# Antibody recognition of a YcxB-like protein

The target is a YcxB-like protein domain-containing protein from Bacillaceae.

Target sequence (residues cited without a prefix): MSEIILLKATSSSKLKMAIENLSSEEWFRELYVDARYTHVFWHNNKIIKVLLVPANIELLKKDEKKAQEFIELVKDCSKK

Starting Fv (heavy chain H: and light chain L:, each numbered sequentially): VH: EVTLKESGPALVKPTQTLTLTCTFSGFSLATSDELAGWIRQPPGKALEWLANIGSDDRKYYNPSLKNRLTISKDTSKNQVVLTMTNMDPVDTATYYCARGGRSSLDVWGQGTMVTVSS VL: DIQMTQSPSSLSASVGDRVTITCLASEDVHNLLAWYQQKPGKAPKLLIYAARYLKSGVPSRFSGSGSGTDYTLTISSLQPEDFATYYCQQYFSNFYTFGGGTKVEIK

This is the structural model for those sequences.
């Protein structure tokens, strides 16, 4: 079973909760609904690993520099 | 104004390979982050997604048709090309290309009717 | 793959009626759902993306709602130009799927 499939099976509810939590932030809502980037949130291992760590979620909500770095990471990963 | 136009044969014989070209105007495939896709619609029936190609040349195909489909991009001609092998009368449909951007499939071509018949 | 089930398959309504079309996904599509309008002989036109956002230029009588597996398109006051077939489509998966369509006929 691939790492992506296994992560999806065991972490899907945690990932949903993380996305719902971050969706309180306008910058995240705008990023999430964009069809160009949608696939990375549910299918890119780098992005998923960031989102599955609760401390990262709180950091992204509080620190503008970290939020911008995450935005750029999402954009970079969407090219893959 | 962004427009897309499908071109290709109107008639294909069973077992032949269909090649369709989508030409973009008012928009550059070379510099854009947006994806392109192909969708078909048999007469009187529902829309069926065929394939997407991303700005990074990443390709996704309808799993029920994946062995028959190839999508590619020629940015120098501002075109996206779909090939579909082993055509059958059930593949008779209108074929659309579409652009996917911020808003899902937000721009569509007018479509081209392809009939598969002896 | 993700199955999209639309209901009803067709309906008839009068100008001014409130029309509701539903779309059920076989699994959670996380609000990554679009609605399209298609008039006879024409290409589909995007109305709604991300379950609830209106595409620019779409009349405000169109609205989208729902979450998880259950989504709804509503036309608050049906107009003669709204005679068309409507499709939902998920883009949560890398493999897009459309609903079977809902034909709206004006009485």
């Amino acid at each position: 079973m691939s790492e992506i499939i296994l992560l999806k099976a065991t972490s899907s509810s945690k990932l949903k909760m993380a996305i719902e939590n971050l969706s309180s932030e306008e910058w995240f809502r705008e990023l999430y609904v964009d069809a160009r980037y949608t696939h990375v949130f549910w299918h890119n291992n780098k992005i998923i690993k960031v989102l599955l760590v609760p401390a990262n979620i709180e950091l992204l909500k509080k620190d503008e520099k970290k939020a911008q770095e995450f935005i750029e990471l999402v954009k970079d990963c969407s090219k893959k | 104004e962004v427009t897309l136009k499908e071109s290709g044969p109107a008639l294909v014989k069973p077992t032949q390979t269909l090649t369709l070209t989508c030409t973009f105007s008012g928009f550059s495939l070379a510099t854009s982050d947006e994806l392109a896709g192909w969708i078909r619609q048999p007469p009187g029936k529902a829309l069926e997604w065929l394939a997407n190609i991303g700005s990074d040349d990443r390709k996704y195909y309808n799993p029920s048709l994946k062995n028959r489909l190839t999508i590619s991009k020629d940015t120098s001609k501002n075109q996206v090309v779909l090939t579909m092998t082993n055509m059958d009368p059930v593949d008779t449909a209108t074929y659309y290309c579409a652009r996917g951007g911020r808003s899902s499939l937000d721009v569509w071509g007018q479509g081209t009717m392809v009939t598969v018949s002896s | 793959d993700i199955q999209m089930t639309q209901s009803p398959s067709s309906l008839s309504a009068s100008v001014g009626d409130r029309v509701t079309i539903t779309c059920l996904a076989s699994e959670d599509v996380h609000n990554l759902l679009a609605w399209y309008q298609q008039k006879p002989g024409k290409a589909p036109k995007l109305l709604i993306y991300a379950a609830r956002y209106l595409k620019s230029g779409v009349p405000s009588r169109f609205s989208g709602s729902g979450s998880g597996t259950d989504y709804t398109l509503t036309i608050s006051s049906l107009q003669p130009e709204d005679f068309a077939t409507y499709y939902c489509q998920q883009y949560f998966s890398n493999f897009y799927t459309f609903g079977g369509g809902t034909k709206v006929e004006i009485k």

All structures and binding effects described here are computed, and none has been measured.

## The surface around target A35 and R36

The variant L:L32F + L:Y91L scores below the starting design. In that design, L:L32 rests against Y32 and T38, while L:Y91 covers A35 and hydrogen-bonds to the V33 backbone. The variant cannot be placed reliably on the target, so its contacts offer no explanation.

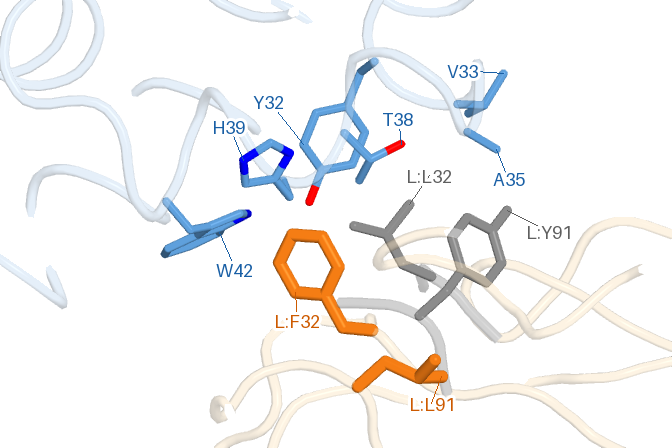
L:L32F + L:Y91L near target Y32, V33, A35 and T38, with old side chains gray, new ones orange and target residues blue. Here and below, any dashes link polar atoms that lie close in one sampled model; the text goes by what most predictions agree on, which may be fewer bonds.

H:E34D + H:R102P + H:S104N is predicted to bind more tightly and becomes the parent sequence, the design on which further replacements are made. H:E34 only grazes R36, whereas the shorter aspartate forms a salt bridge with it. Proline removes a positive charge from beside R36, lies against target D34 and R36, and takes over from H:G101 a backbone hydrogen bond to A35. H:N104 also settles against A35. Better charge matching around R36 is a plausible cause, though no replacement is tested alone.

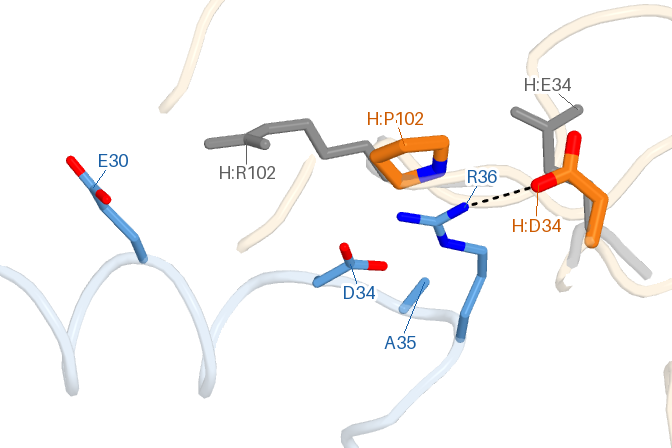
H:R102P + H:E34D beside target D34, A35 and R36.

With L:H30I + L:F92Y, predicted binding weakens. Isoleucine still meets K16 but lacks the histidine's contact with W42 and its backbone hydrogen bond to Y32. L:Y92 stays against W42 but loses a backbone bond to target H43. A flat ring at L:30 may suit this aromatic patch better than a branched side chain.

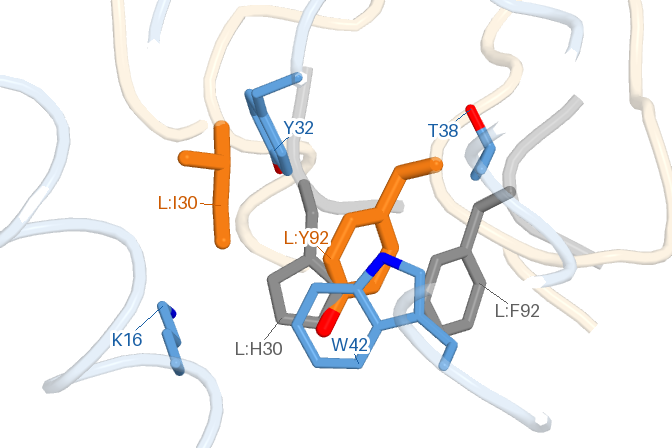
L:H30I + L:F92Y with target K16, Y32 and W42.

H:N104I + L:Y91N scores below the parent sequence. Isoleucine preserves the contact of H:104 with A35, but the small L:N91 hardly reaches that alanine. Losing the ring over its methyl group is the likelier cost.

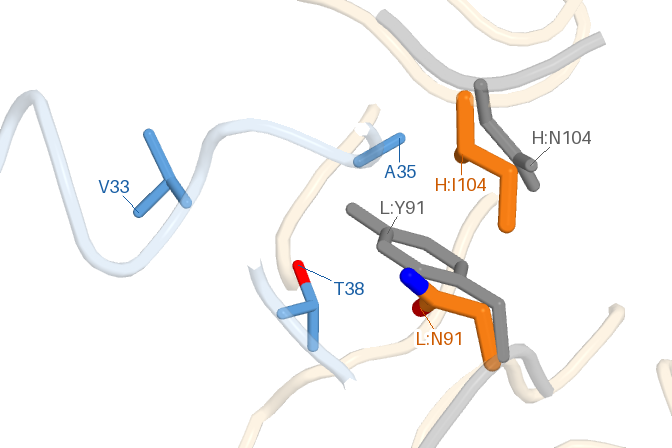
L:Y91N + H:N104I around target V33, A35 and T38.

H:S55W + L:Y91W + L:N94L is predicted to bind much more weakly. In the parent sequence, H:S55 skims K79, L:Y91 covers A35, and L:N94 hydrogen-bonds to target H39 and touches H43. No dependable arrangement emerges for the variant, so crowding by the tryptophans and loss of the asparagine's bond remain conjectures.

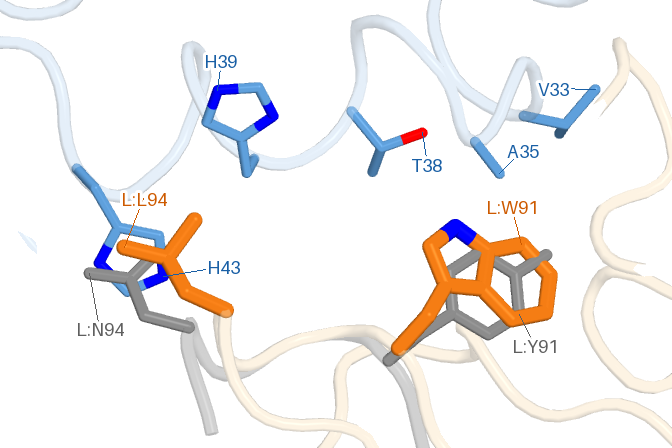
L:Y91W + L:N94L near target A35, H39 and H43.

For H:G101R + L:L32Y, the prediction is weaker binding. Tyrosine keeps the leucine's contacts and adds a hydrogen bond to the Y32 backbone, while arginine, like the glycine, makes little contact. However, the salt bridges from H:D34 to R36 and H:D33 to K79 disappear as H:D33 turns to R36. A new positive charge near R36 may unsettle this network.

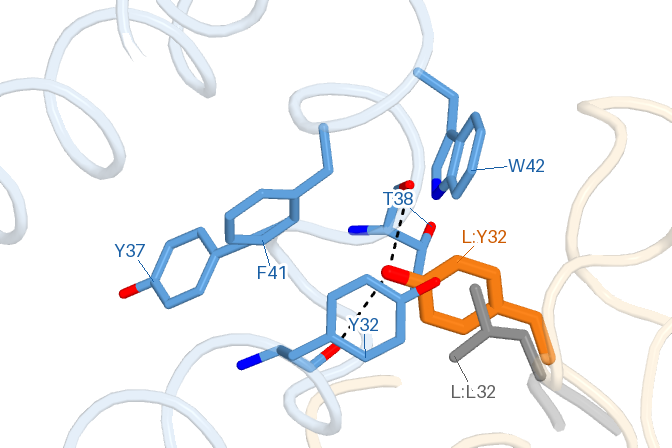
L:L32Y beside target Y32, T38 and W42.

## The target's C-terminal lysines and the flanking contacts

H:R58E + H:P102D + L:F92Y scores below the parent sequence. H:D102 retains the backbone bond to A35 but gives up the proline's contacts with target D34 and R36, and it may be repelled by the former. H:58 makes only marginal contact before and after, and L:Y92 keeps the phenylalanine's interactions, so suspicion falls mainly on losing proline.

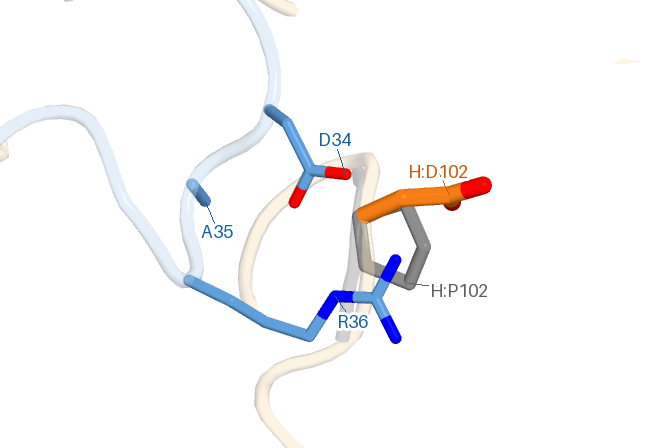
H:P102D with target D34, A35 and R36.

H:D56S + L:Y96W scores above the parent sequence and is carried forward. Where aspartate rests against K79 and K80, serine hydrogen-bonds to the K79 backbone. Tryptophan reaches A35, whereas L:Y96 has no lasting target contact, and L:Y91 now also meets T38. These gains apparently outweigh the loss of the salt bridge between L:D28 and K16.

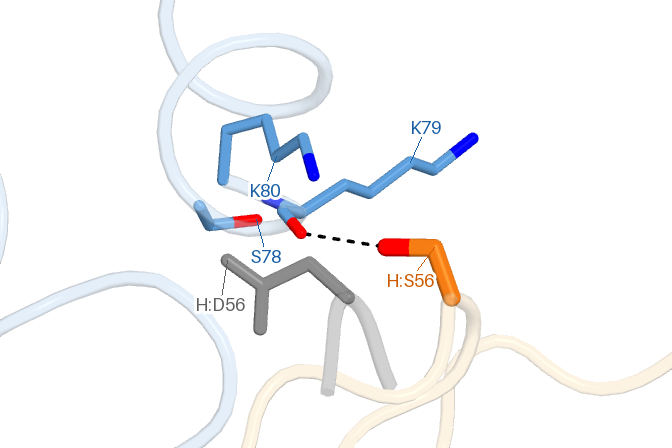
H:D56S near target S78, K79 and K80.

H:D34S + H:R58K + L:Y49M falls far below the parent sequence. Lysine reproduces the arginine's contacts with K80, and methionine, at a framework position, meets V33 as tyrosine does. Serine, however, cannot form the salt bridge to R36. That loss, along with H:N104 leaving A35, is the most likely explanation.

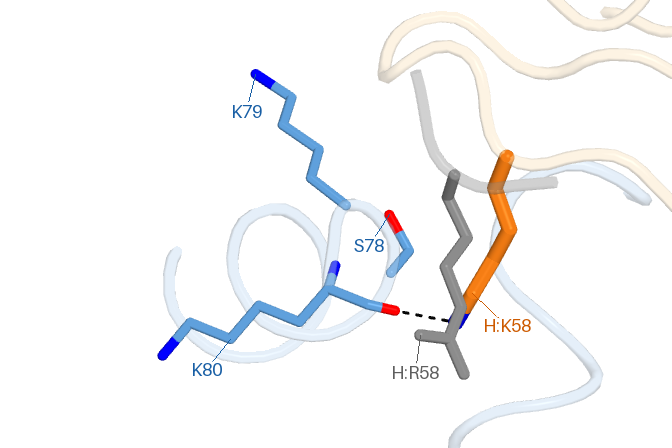
H:R58K beside target S78, K79 and K80.

H:Y60F + H:G100Y leaves predicted binding about the same and is not retained. H:60 loses only a faint contact with target H39, and H:100 merely brushes R36 with either residue. The added ring seems to find no surface to cover.

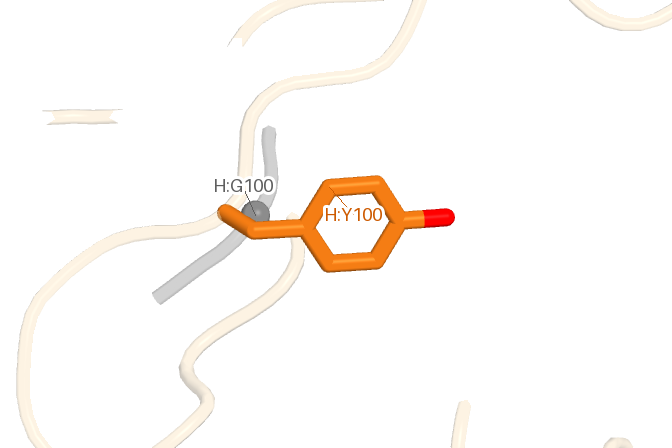
H:G100Y, with no target residue near enough to be drawn.

H:S56W + L:H30V is predicted to bind more weakly. Tryptophan touches K79 without the serine's hydrogen bond. Valine contacts K16 and W42, but the backbone bond to Y32 is gone. As with isoleucine earlier, a branched residue appears to be a poor substitute for L:H30, although the tryptophan may share the blame.

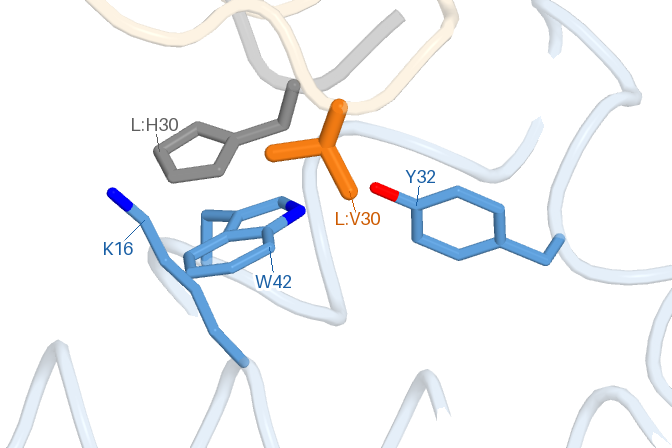
L:H30V with target K16, Y32 and W42.

With H:S56H + L:N31V, the Fv is predicted to bind more tightly, and both replacements enter the parent sequence. Histidine stays against K79 but also gives up the serine's hydrogen bond, which therefore looks dispensable. Valine just reaches Y32, where asparagine has no steady contact. These local changes explain little. The benefit may lie elsewhere, since H:L35 now meets A35 and H:R58 hydrogen-bonds to target H39.

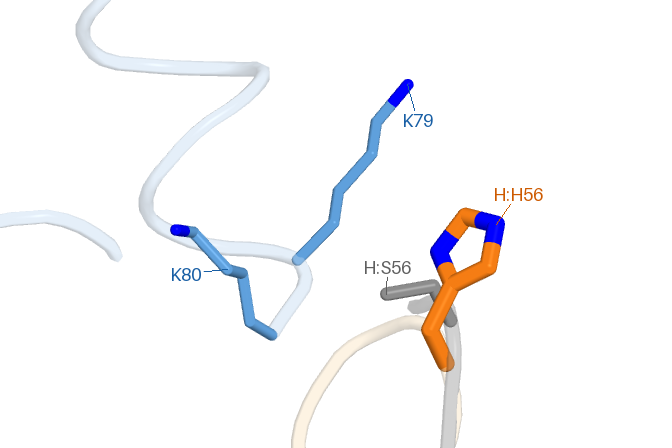
H:S56H next to target K79 and K80.

## The central loop and its neighbouring helices

H:Y60R + L:Y91F scores far below the parent sequence. H:60 remains at the fringe of target H39. L:Y91 hydrogen-bonds to the V33 backbone and, through its own backbone, to T38, while covering A35 and T38. Phenylalanine makes only glancing contact with these residues. The hydroxyl may hold the ring in place, though an effect of the added arginine cannot be excluded.

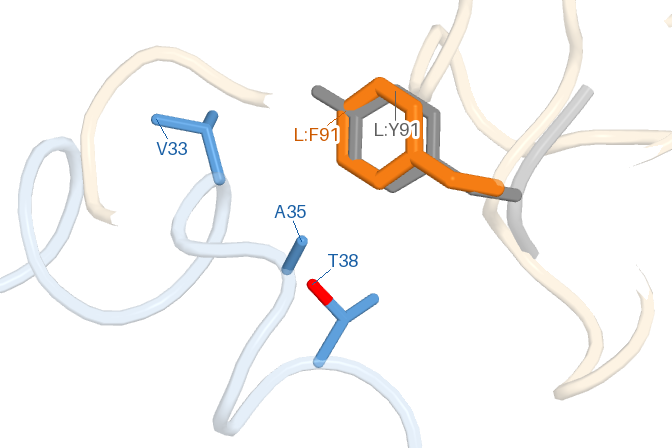
L:Y91F facing target V33, A35 and T38.

For H:D34Q + H:G101E + L:D28E, much weaker binding is predicted. Glutamine loses the salt bridge to R36, H:E101 forms a new one, and L:E28 preserves the bridge to K16. Meanwhile H:L35 and H:P102 come away from R36, and L:W96 from A35. Pairing R36 from another position seems not to compensate for the disturbed packing.

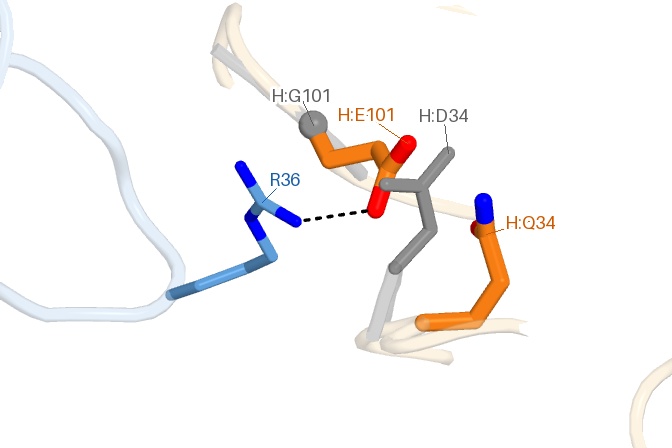
H:G101E + H:D34Q around target R36.

H:D34E + H:P102R + L:N94R scores below the parent sequence. The heavy-chain replacements restore the starting residues, removing the salt bridge to R36 and returning a positive charge to its vicinity. L:R94 lies closer against target H39 than asparagine does. The result supports the earlier inference about charge matching.

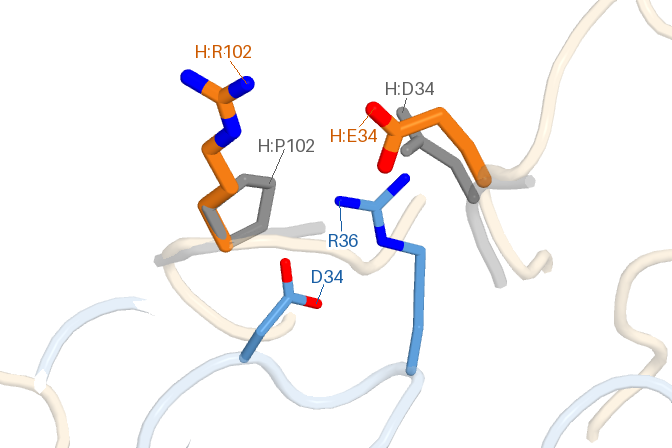
H:P102R + H:D34E near target D34 and R36.

H:L35D + H:H56W is predicted to bind far more weakly. Leucine lies against A35 and R36, whereas aspartate scarcely reaches R36 and forms no salt bridge. L:W96 also loses A35, while H:W56 keeps the contact with K79. H:35 probably needs a nonpolar side chain despite the nearby positive charge.

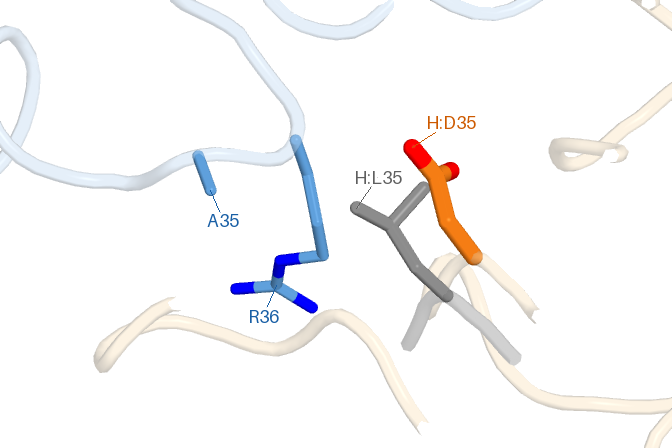
H:L35D beside target A35 and R36.

The variant H:R58H + H:P102F + L:H30V scores far below the parent sequence. Histidine bonds to the K80 backbone but lacks the arginine's bonds to target H39 and the S78 backbone. Phenylalanine leaves R36 and lies along target E30, V33 and D34. Valine loses K16, this time keeping the backbone bond to Y32. Any of these changes could contribute.

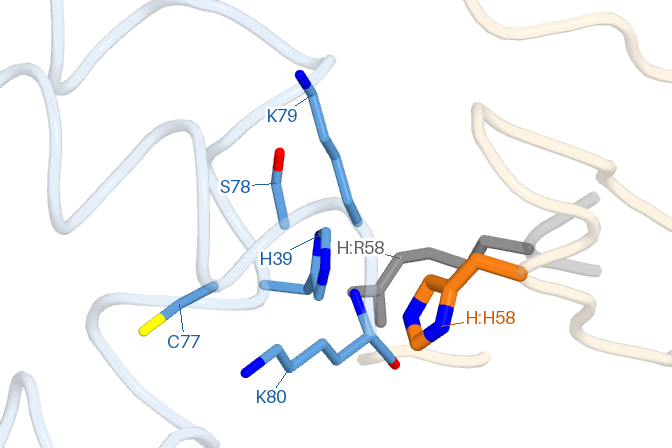
H:R58H with target H39, S78 and K80.

L:D28F + L:W96Y weakens predicted binding. Phenylalanine touches K16 but cannot pair with its charge, and tyrosine falls almost out of reach of A35, which H:L35 also leaves. Because an earlier variant improves while losing the K16 bridge, the smaller ring at L:96 is the more probable cause.

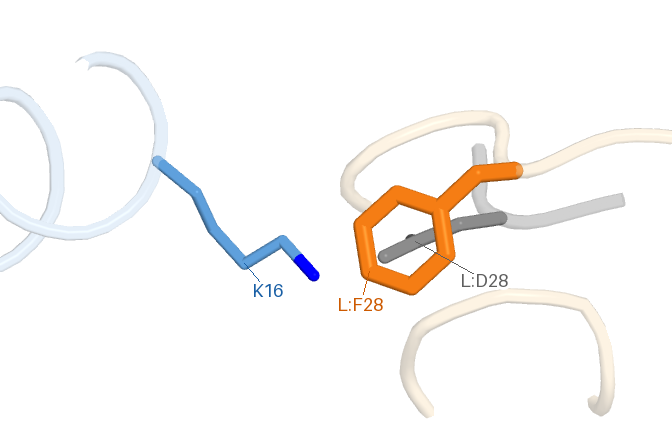
L:D28F beside target K16.

## What the target asks of a binder

The best design carries H:E34D + H:D56H + H:R102P + H:S104N + L:N31V + L:Y96W. It scores far above the start, with moderate confidence in its modelled interface.

Final sequence: VH: EVTLKESGPALVKPTQTLTLTCTFSGFSLATSDDLAGWIRQPPGKALEWLANIGSHDRKYYNPSLKNRLTISKDTSKNQVVLTMTNMDPVDTATYYCARGGPSNLDVWGQGTMVTVSS VL: DIQMTQSPSSLSASVGDRVTITCLASEDVHVLLAWYQQKPGKAPKLLIYAARYLKSGVPSRFSGSGSGTDYTLTISSLQPEDFATYYCQQYFSNFWTFGGGTKVEIK

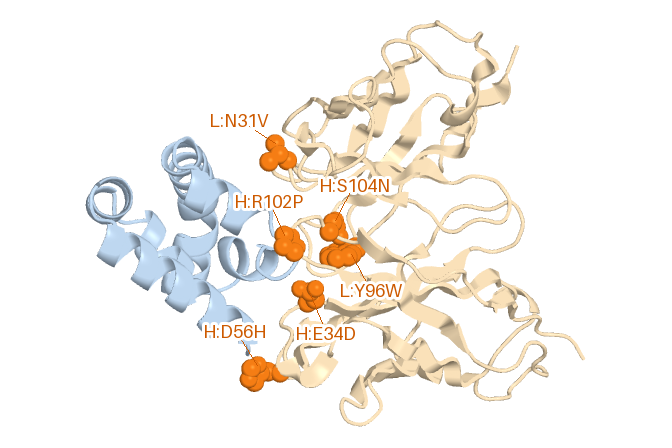
The final complex, with the target pale blue, the binder pale orange and side chains that differ from the start as orange spheres.

Every variant combines replacements, so preferences at single positions are inferred. The predictions chiefly favor enclosing A35 and R36. For R36, this means a short acid at H:34, with leucine at H:35 and proline at H:102 supplying nonpolar surface. For A35, it means tryptophan at L:96, asparagine at H:104 and tyrosine at L:91, whose hydroxyl can reach the V33 backbone.

On the flanks, the predictions favor arginine at H:58 to span target H39 and the C-terminus, histidine at L:30 and phenylalanine at L:92 against W42, and leucine at L:32 against Y32 and T38. Histidine or serine at H:56 suits K79, while the salt bridge from L:D28 to K16 appears secondary.

They disfavor positive charge near R36, loss of the aspartate at H:34, an acid at H:35, tryptophan at H:56, branched residues at L:30 and every replacement tried for L:Y91.